# Editing an antibody Fv against a PemK/MazF family toxin

The target is a type II toxin-antitoxin system PemK/MazF family toxin from Actinomycetes: MRRGELWLYHPHGSSPPRTVVLISSDGINESPRPWLIAAELLEQDPQDILAVPLGSLGWVHAGNIGRIYRGWLAERVDEADAETMDRLDTALRAAMDL

The starting binder is an antibody Fv with a heavy and a light chain: VH: EVQLVQSGAEVKKPGASVKVSCKASGYTFTDYLMHWVRQAPGQGLEWIGGIEPQYGEPFYRRKFQGRVTMTADTSTSTVYMELSSLRSEDTAVYYCARQEKRRLYLGYWGQGTLVTVSS VL: DVQVTQSPSSLSASVGDRVTITCRSSESYTFLGDKNTLSWYLHKPGKAPQLLIYEASNRASGVPDRFSGSGSGTDFTLTISSLQPEDFATYYCQQMDIDSGTFGQGTKVEIK

Predicted structure:
Amino acid sequence: MRRGELWLYHPHGSSPPRTVVLISSDGINESPRPWLIAAELLEQDPQDILAVPLGSLGWVHAGNIGRIYRGWLAERVDEADAETMDRLDTALRAAMDL
Amino acid sequence: EVQLVQSGAEVKKPGASVKVSCKASGYTFTDYLMHWVRQAPGQGLEWIGGIEPQYGEPFYRRKFQGRVTMTADTSTSTVYMELSSLRSEDTAVYYCARQEKRRLYLGYWGQGTLVTVSS
Amino acid sequence: DVQVTQSPSSLSASVGDRVTITCRSSESYTFLGDKNTLSWYLHKPGKAPQLLIYEASNRASGVPDRFSGSGSGTDFTLTISSLQPEDFATYYCQQMDIDSGTFGQGTKVEIK
């Protein structure tokens, strides 16, 4: 699992799966820890200055991030390109005043 | 084959300390967190804390903070739990248990170590 | 702090009975609707605890089909569909997070 990968996230068989973008560092992602940090992939433009388009895949809002449990990552479905990740990084820094 | 083999039973007086060992085999020791859980006579399971062996970074239940020390020796694949200022209420069977890699459950358990605290 | 309340504290049942044990967690709010990762353990006198169910509903390797787990959020259930003589034991639920591992108080199942 690497930063920028898009994964199906399915906490239980009864809930519809969601798509997430992995945003935690590769150091965290490669560790034995049970969690990652991710952002939800949105189907509609949130129309906010912290929104980042992911080409035709959807949008990510840099303020809508959180800890997720690795055990519920089902399958890797795509990967954001470097330019997209640069824009997301800029939005994340802005959201956290870094 | 995953095995967790604990040190033998201990009898201690109140105010003493005890150090229990848990030797791991059959897997890459530093890839898994190790936990300690106890059961006093007539009581349920009580989580004490755990340790990440790669960095030696422990985390303790608040109740035990200040009395418990957990360490890991990667050269022998062994985790230790030391409990100080023993009281009669600390009489219990102490288990080590391996947290499954990147998961939130305890898949493998040691055989247990009886610690008896008596005057 | 997470509190985990288990019910009943004990029960008595006959071979072949359906047994239900419940566990309630004090915390339910999570990002993306994540559910608590509750697990179930069996513990017999003189033996180490044994994992039965992980991630609310998955049976551990070698665990018979009569054991099932369900639930999400704050409410979880362990079901034994047809109790066998070897199932007399104390059952514990556990909720773990990155720095905690709270157990329920246990349910003792006695076979008549």

The site includes a target strand from I65 to Y69, followed by helical R70, G71 and W72. It also takes in the stretch from N29 to W35 and strand residues such as Y9, R18, V20 and E40.

Numbering is sequential along each chain, and binder residues are marked heavy or light. Every structure, gain, loss and tie described here is computed rather than measured. Each variant is built on the best design so far, the incumbent, and compared with it.

## Light T to V at position 37

Light T37 lies in CDR-L1. Its contacts are unknown because the starting design cannot be placed reliably on the target. If the binder takes on valine here, its engagement is predicted to be enhanced, and the variant becomes the incumbent.

Light V37 rests against target Y69. Replacing a hydroxyl with a methyl probably suits that aromatic surface.

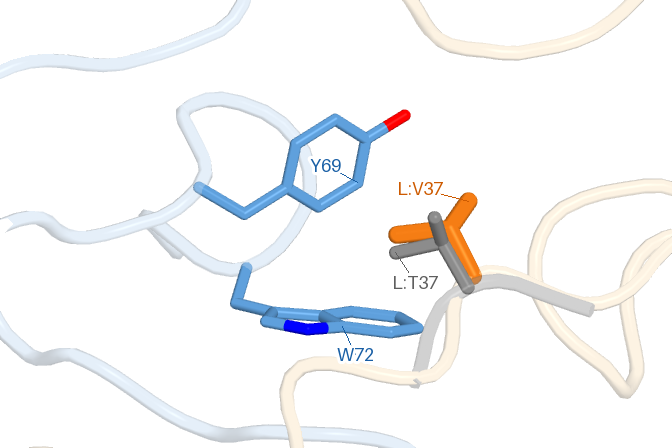
Light T to V at position 37 is shown near target Y69 and W72, with the old side chain gray, the new one orange and target residues blue. These views use one predicted model apiece and draw its polar contacts as dashes; the text goes by what most predictions agree on, which may be fewer bonds.

## Light F to Y at position 31

Light F31, also in CDR-L1, lies against target N64, I65, G66 and I68. The tyrosine variant is compared with the incumbent, and its predicted binding is judged worse. The edit is dropped.

No dependable pose emerges. In this arrangement, the added hydroxyl may be hard to accommodate.

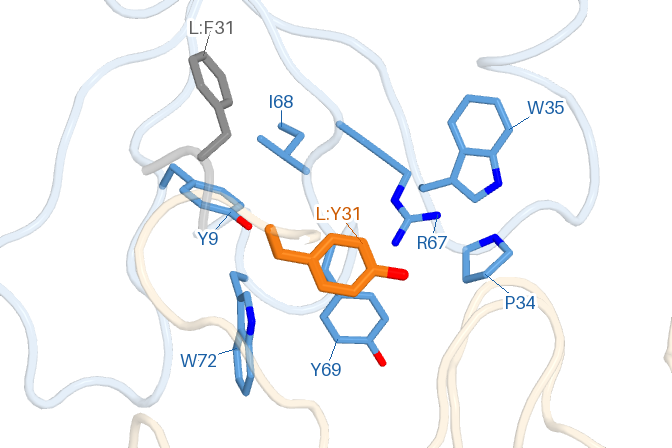
Light F to Y at position 31 is overlaid on the earlier pose, near target W35, R67, I68 and Y69.

## Heavy R to E at position 102

Heavy R102 in CDR-H3 hydrogen-bonds to the backbone of target E30 and S31, and its own backbone bonds to that of P32. It also leans on P32 and the similarly charged R70. Carrying glutamate, the binder forms a modelled interaction weaker than the incumbent's, so arginine stays.

The variant's placement is uncertain. Glutamate cannot donate hydrogen bonds as arginine does, which may outweigh any attraction to target R70.

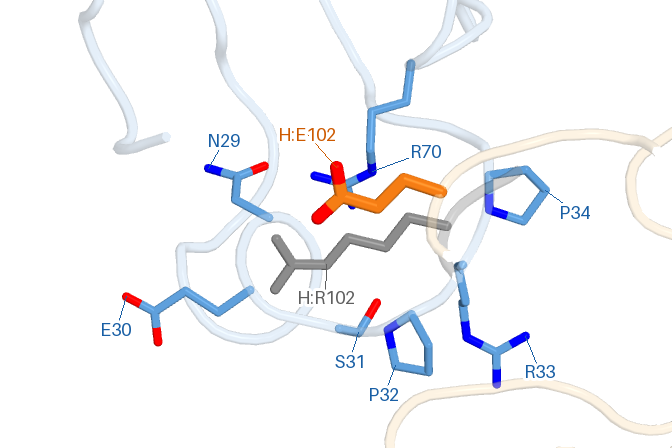
Heavy R to E at position 102 is shown with target E30, S31, P32 and R70.

## Light F to S at position 31

Serine replaces the light F31 ring that covers target N64, I65, G66 and I68. Per the model, binding moves downward, and the incumbent stands.

This variant also lacks a reliable pose. A small polar side chain probably leaves too much of the patch uncovered.

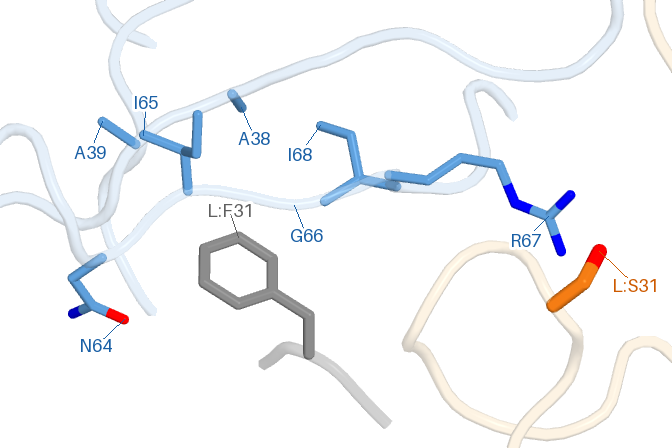
Light F to S at position 31 is overlaid on the earlier pose, near target N64 through I68.

## Light D to F at position 34

Light D34 in CDR-L1 hydrogen-bonds through its backbone to target W72. Once it becomes phenylalanine, the binder is expected to grip about as tightly as the incumbent. The edit is not kept.

The ring only grazes W72, and light E55 loses its contact with that target residue. The extra bulk seems to find little to rest on.

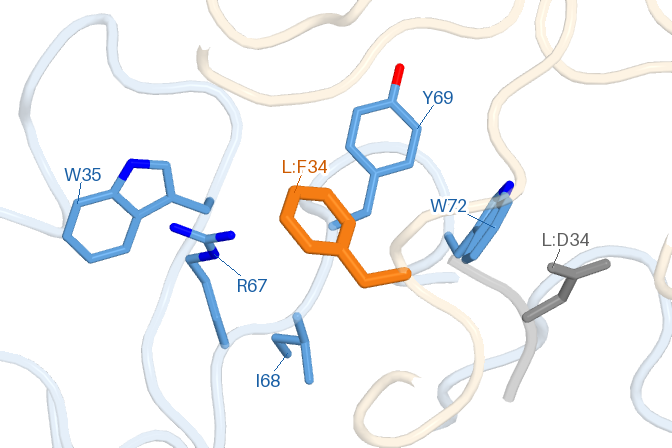
Light D to F at position 34 is shown near target Y69 and W72, with the old binder overlaid on the new pose.

## Light K to I at position 35

Light K35 in CDR-L1 makes no lasting contact with the target. The predicted consequence of isoleucine here is greatly strengthened binding, and this variant becomes the incumbent.

Light I35 nestles against target R67, I68, Y69 and W72. A branched hydrocarbon plausibly suits this largely hydrophobic patch better than a positive charge beside R67. Other loop contacts shift too: light Y29 gains target P11 and W72, while light F31 gains Y9 and leaves N64, I65 and G66.

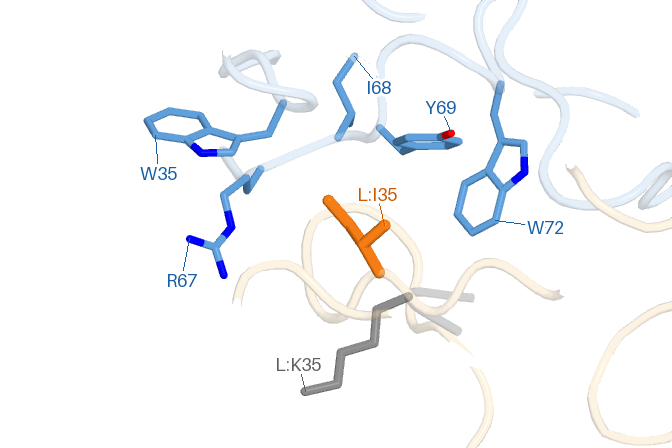
Light K to I at position 35 is shown with target R67, I68, Y69 and W72.

## Heavy L to N at position 33 and K to Y at 101; light L to F at 32 and M to A at 96

Heavy L33 in CDR-H1 and light M96 in CDR-L3 have no consistent target partners. Heavy K101 in CDR-H3 touches target P32, and light L32 in CDR-L1 meets N64, I65 and G66. If the binder takes on all four edits, its predicted engagement is enhanced. All are carried forward.

Light F32 keeps the leucine's partners and adds target A38, A39, E40 and I68. Heavy Y101 stays on P32, heavy N33 and light A96 remain unengaged, and light G33 loses a backbone hydrogen bond with target R67. The phenylalanine's broader coverage is a plausible contributor, but no edit is tested alone.

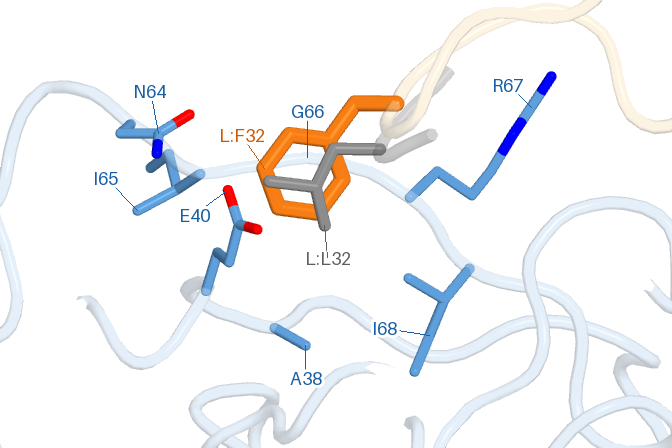
Light L to F at position 32 is shown with target A38, E40 and N64 through I68.

## Light G to K at position 33

Light G33 in CDR-L1 now has no stable target contact. The lysine variant is set against the incumbent, and its computed binding is judged about equivalent. Glycine stays.

Lysine finds no partner either, which probably explains the tie.

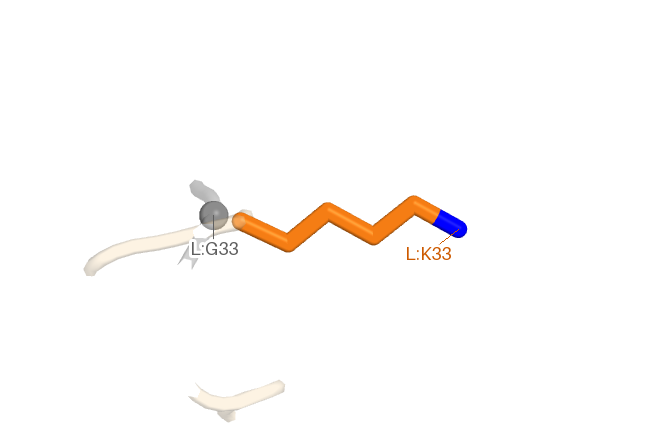
Light G to K at position 33 is shown with no target residue close enough to draw.

## Light F to Y at position 31, in a new setting

Light F31 now sits against target Y9, R18, V20 and E40. Carrying tyrosine, the binder forms a predicted interaction that roughly matches the incumbent's, and the edit is not adopted.

Light Y31 only brushes target R18, while light F32 gains V20 and loses N64. The same edit was unfavorable earlier, so its cost appears to depend on the ring's surroundings.

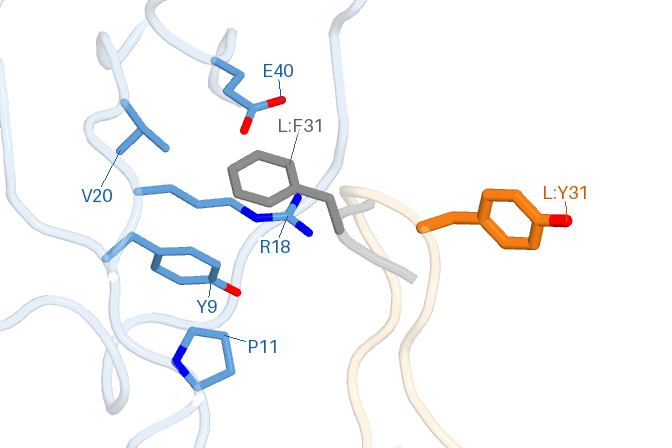
Light F to Y at position 31 is shown with target Y9, R18, V20 and E40.

## Light D to E at position 34

Light D34 no longer holds any steady contact with the target. Per the model, binding with glutamate moves neither up nor down to any clear degree, so aspartate remains.

The longer acid is equally unengaged, suggesting that this side chain matters little.

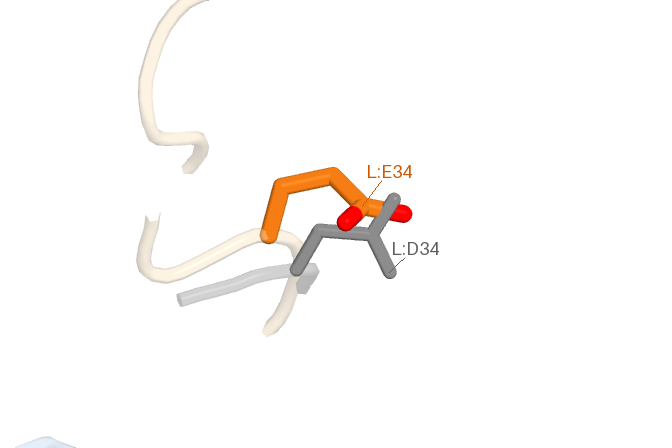
Light D to E at position 34 is shown with no target residue within drawing range.

## Light E to T at position 55

Light E55 in CDR-L2 hydrogen-bonds to target Y69 and lies against Y69 and G71. Once it becomes threonine, the binder is expected to grip far more loosely. The edit is rejected.

Light T55 merely skims target Y69 and W72. It is probably too short to keep the hydrogen bond.

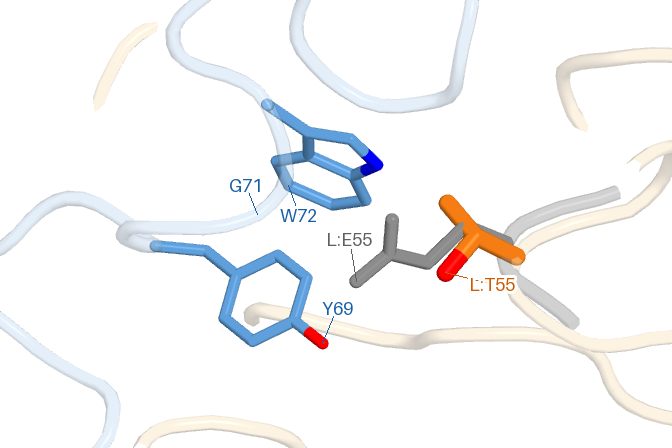
Light E to T at position 55 is shown with target Y69, G71 and W72.

## Heavy R to K at position 102 and L to F at 104; light F to W at 31 and E to P at 55

Heavy R102 now bonds to the backbone of target N29 as well as E30, S31 and P32. Heavy L104 in CDR-H3 contacts target P34 and Y69, bonding to Y69 through its own backbone. Light F31 covers the patch around target V20, and light E55 bonds to Y69. The predicted consequence of the four edits is greatly weakened binding, and none is kept.

Without a trustworthy pose, contacts cannot explain the loss. Proline's inability to replace the glutamate's hydrogen bond is only one possible cause.

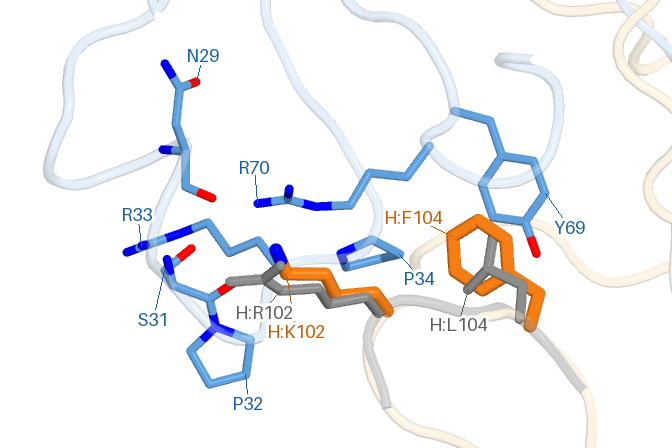
Heavy R to K at position 102 and L to F at 104 are overlaid on the earlier pose, near target P32, P34, Y69 and R70.

## Heavy D to T at position 31, Q to N at 99 and L to R at 104; light F to I at 31

Heavy D31 in CDR-H1 grazes target P32, and heavy Q99 in CDR-H3 grazes P34. Heavy L104 rests on target P34 and Y69, and light F31 on Y9, R18, V20 and E40. If the binder takes on these edits, its engagement is predicted to be severely impaired. The incumbent stands.

Heavy T31 and R104 keep their predecessors' contacts, while heavy N99 disengages. Light I31 trades the ring's packing for contact with target N64 and a backbone hydrogen bond to R18. Light I98 gains target P34, but heavy R102 loses its backbone bond with P32, and light V37 loses W72. These scattered losses may add up, though no single edit can be blamed.

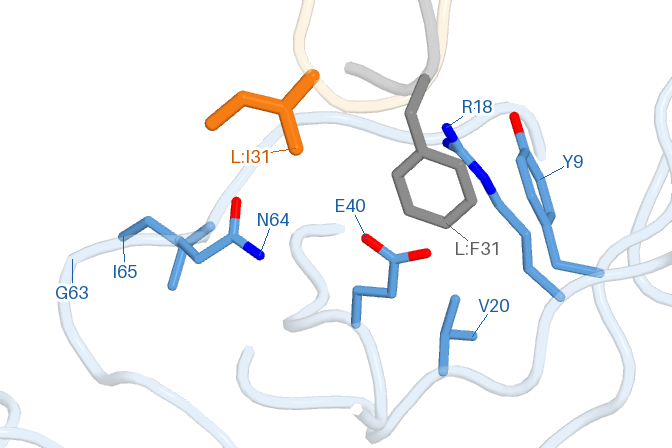
Light F to I at position 31 is shown with target Y9, R18, V20, E40 and N64.

## Heavy R to E at position 102 and Y to V at 105; light G to T at 33 and D to S at 34

Heavy R102 bonds to the target backbone from N29 to P32, and heavy Y105 in CDR-H3 brushes Y69. Light G33 and D34 have no regular partners. The combined variant is compared with the incumbent, and its predicted binding is judged far worse. It is discarded.

Heavy E102 keeps its contacts with target P32 and R70 but loses the bonds to N29, E30 and S31. The other new residues make no lasting contact, and heavy R103 leaves target G71. The lost bonds are a likely cause, since this glutamate is also unfavorable alone.

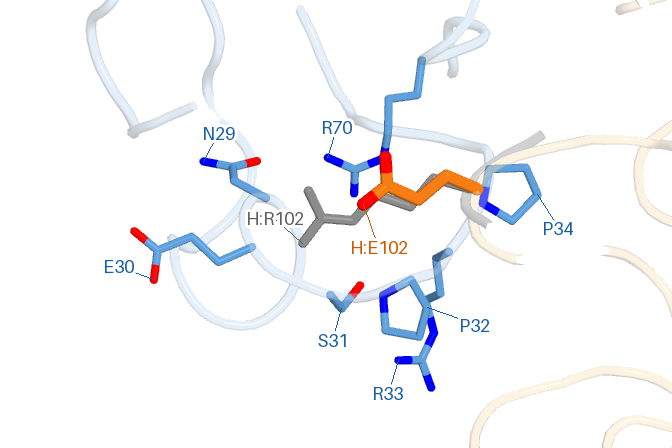
Heavy R to E at position 102 is shown with target N29 through P34 and R70.

## Light E to N at position 55

Asparagine replaces light E55, which bonds to target Y69 and touches G71. Carrying this edit, the binder forms a modelled interaction weaker than the incumbent's, so glutamate stays.

Light N55 bonds to the backbone of target G71 instead. That may soften the loss compared with threonine, but neither shorter residue keeps the bond to Y69.

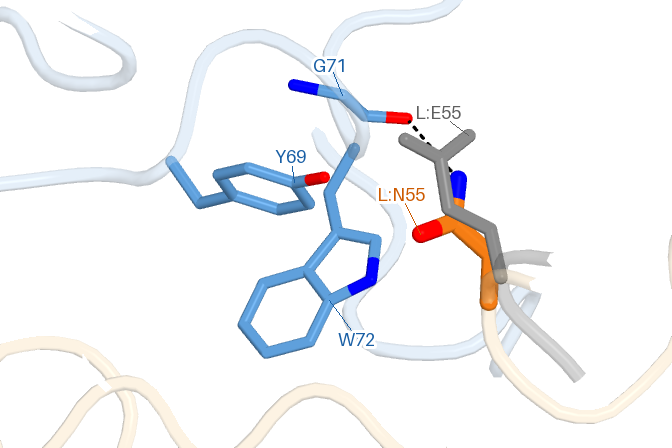
Light E to N at position 55 is shown with target Y69, G71 and W72.

## The resulting design

The best design carries light V37, I35, F32 and A96 with heavy N33 and Y101. Its predicted binding is far better than the starting design's, and its modelled interface is moderately confident.

Its sequence is: VH: EVQLVQSGAEVKKPGASVKVSCKASGYTFTDYNMHWVRQAPGQGLEWIGGIEPQYGEPFYRRKFQGRVTMTADTSTSTVYMELSSLRSEDTAVYYCARQEYRRLYLGYWGQGTLVTVSS VL: DVQVTQSPSSLSASVGDRVTITCRSSESYTFFGDINVLSWYLHKPGKAPQLLIYEASNRASGVPDRFSGSGSGTDFTLTISSLQPEDFATYYCQQADIDSGTFGQGTKVEIK

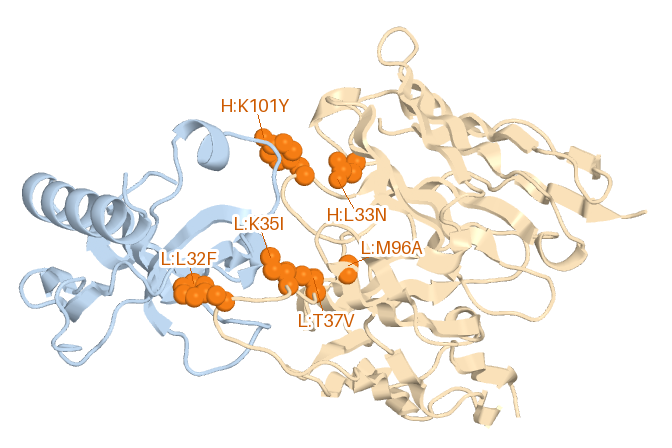
The whole complex is shown with the target pale blue, the binder pale orange and side chains that differ from the start as orange spheres.

## What this target wants from a binder

The predictions favor hydrophobic side chains in CDR-L1. Branched light I35 and V37 cover target Y69 and W72, and each is supported by a single edit. Light F32 spreads a ring across the patch around target I65 and I68, though its support comes from a combined variant. Light F31 covers target Y9 and V20, with tyrosine tolerated only in the later setting.

They also favor two polar anchors: light E55, long enough to reach target Y69, and heavy R102, donating hydrogen bonds to the target backbone at N29, E30 and S31. Heavy Y101 and L104 add packing against target P32 and P34, respectively.

The edits to avoid, by these predictions, are shortening light E55, putting serine at light position 31, and reversing the charge of heavy R102 merely because target R70 is near. Single edits at light positions 33 and 34, where side chains scarcely meet the target, bring no predicted gain.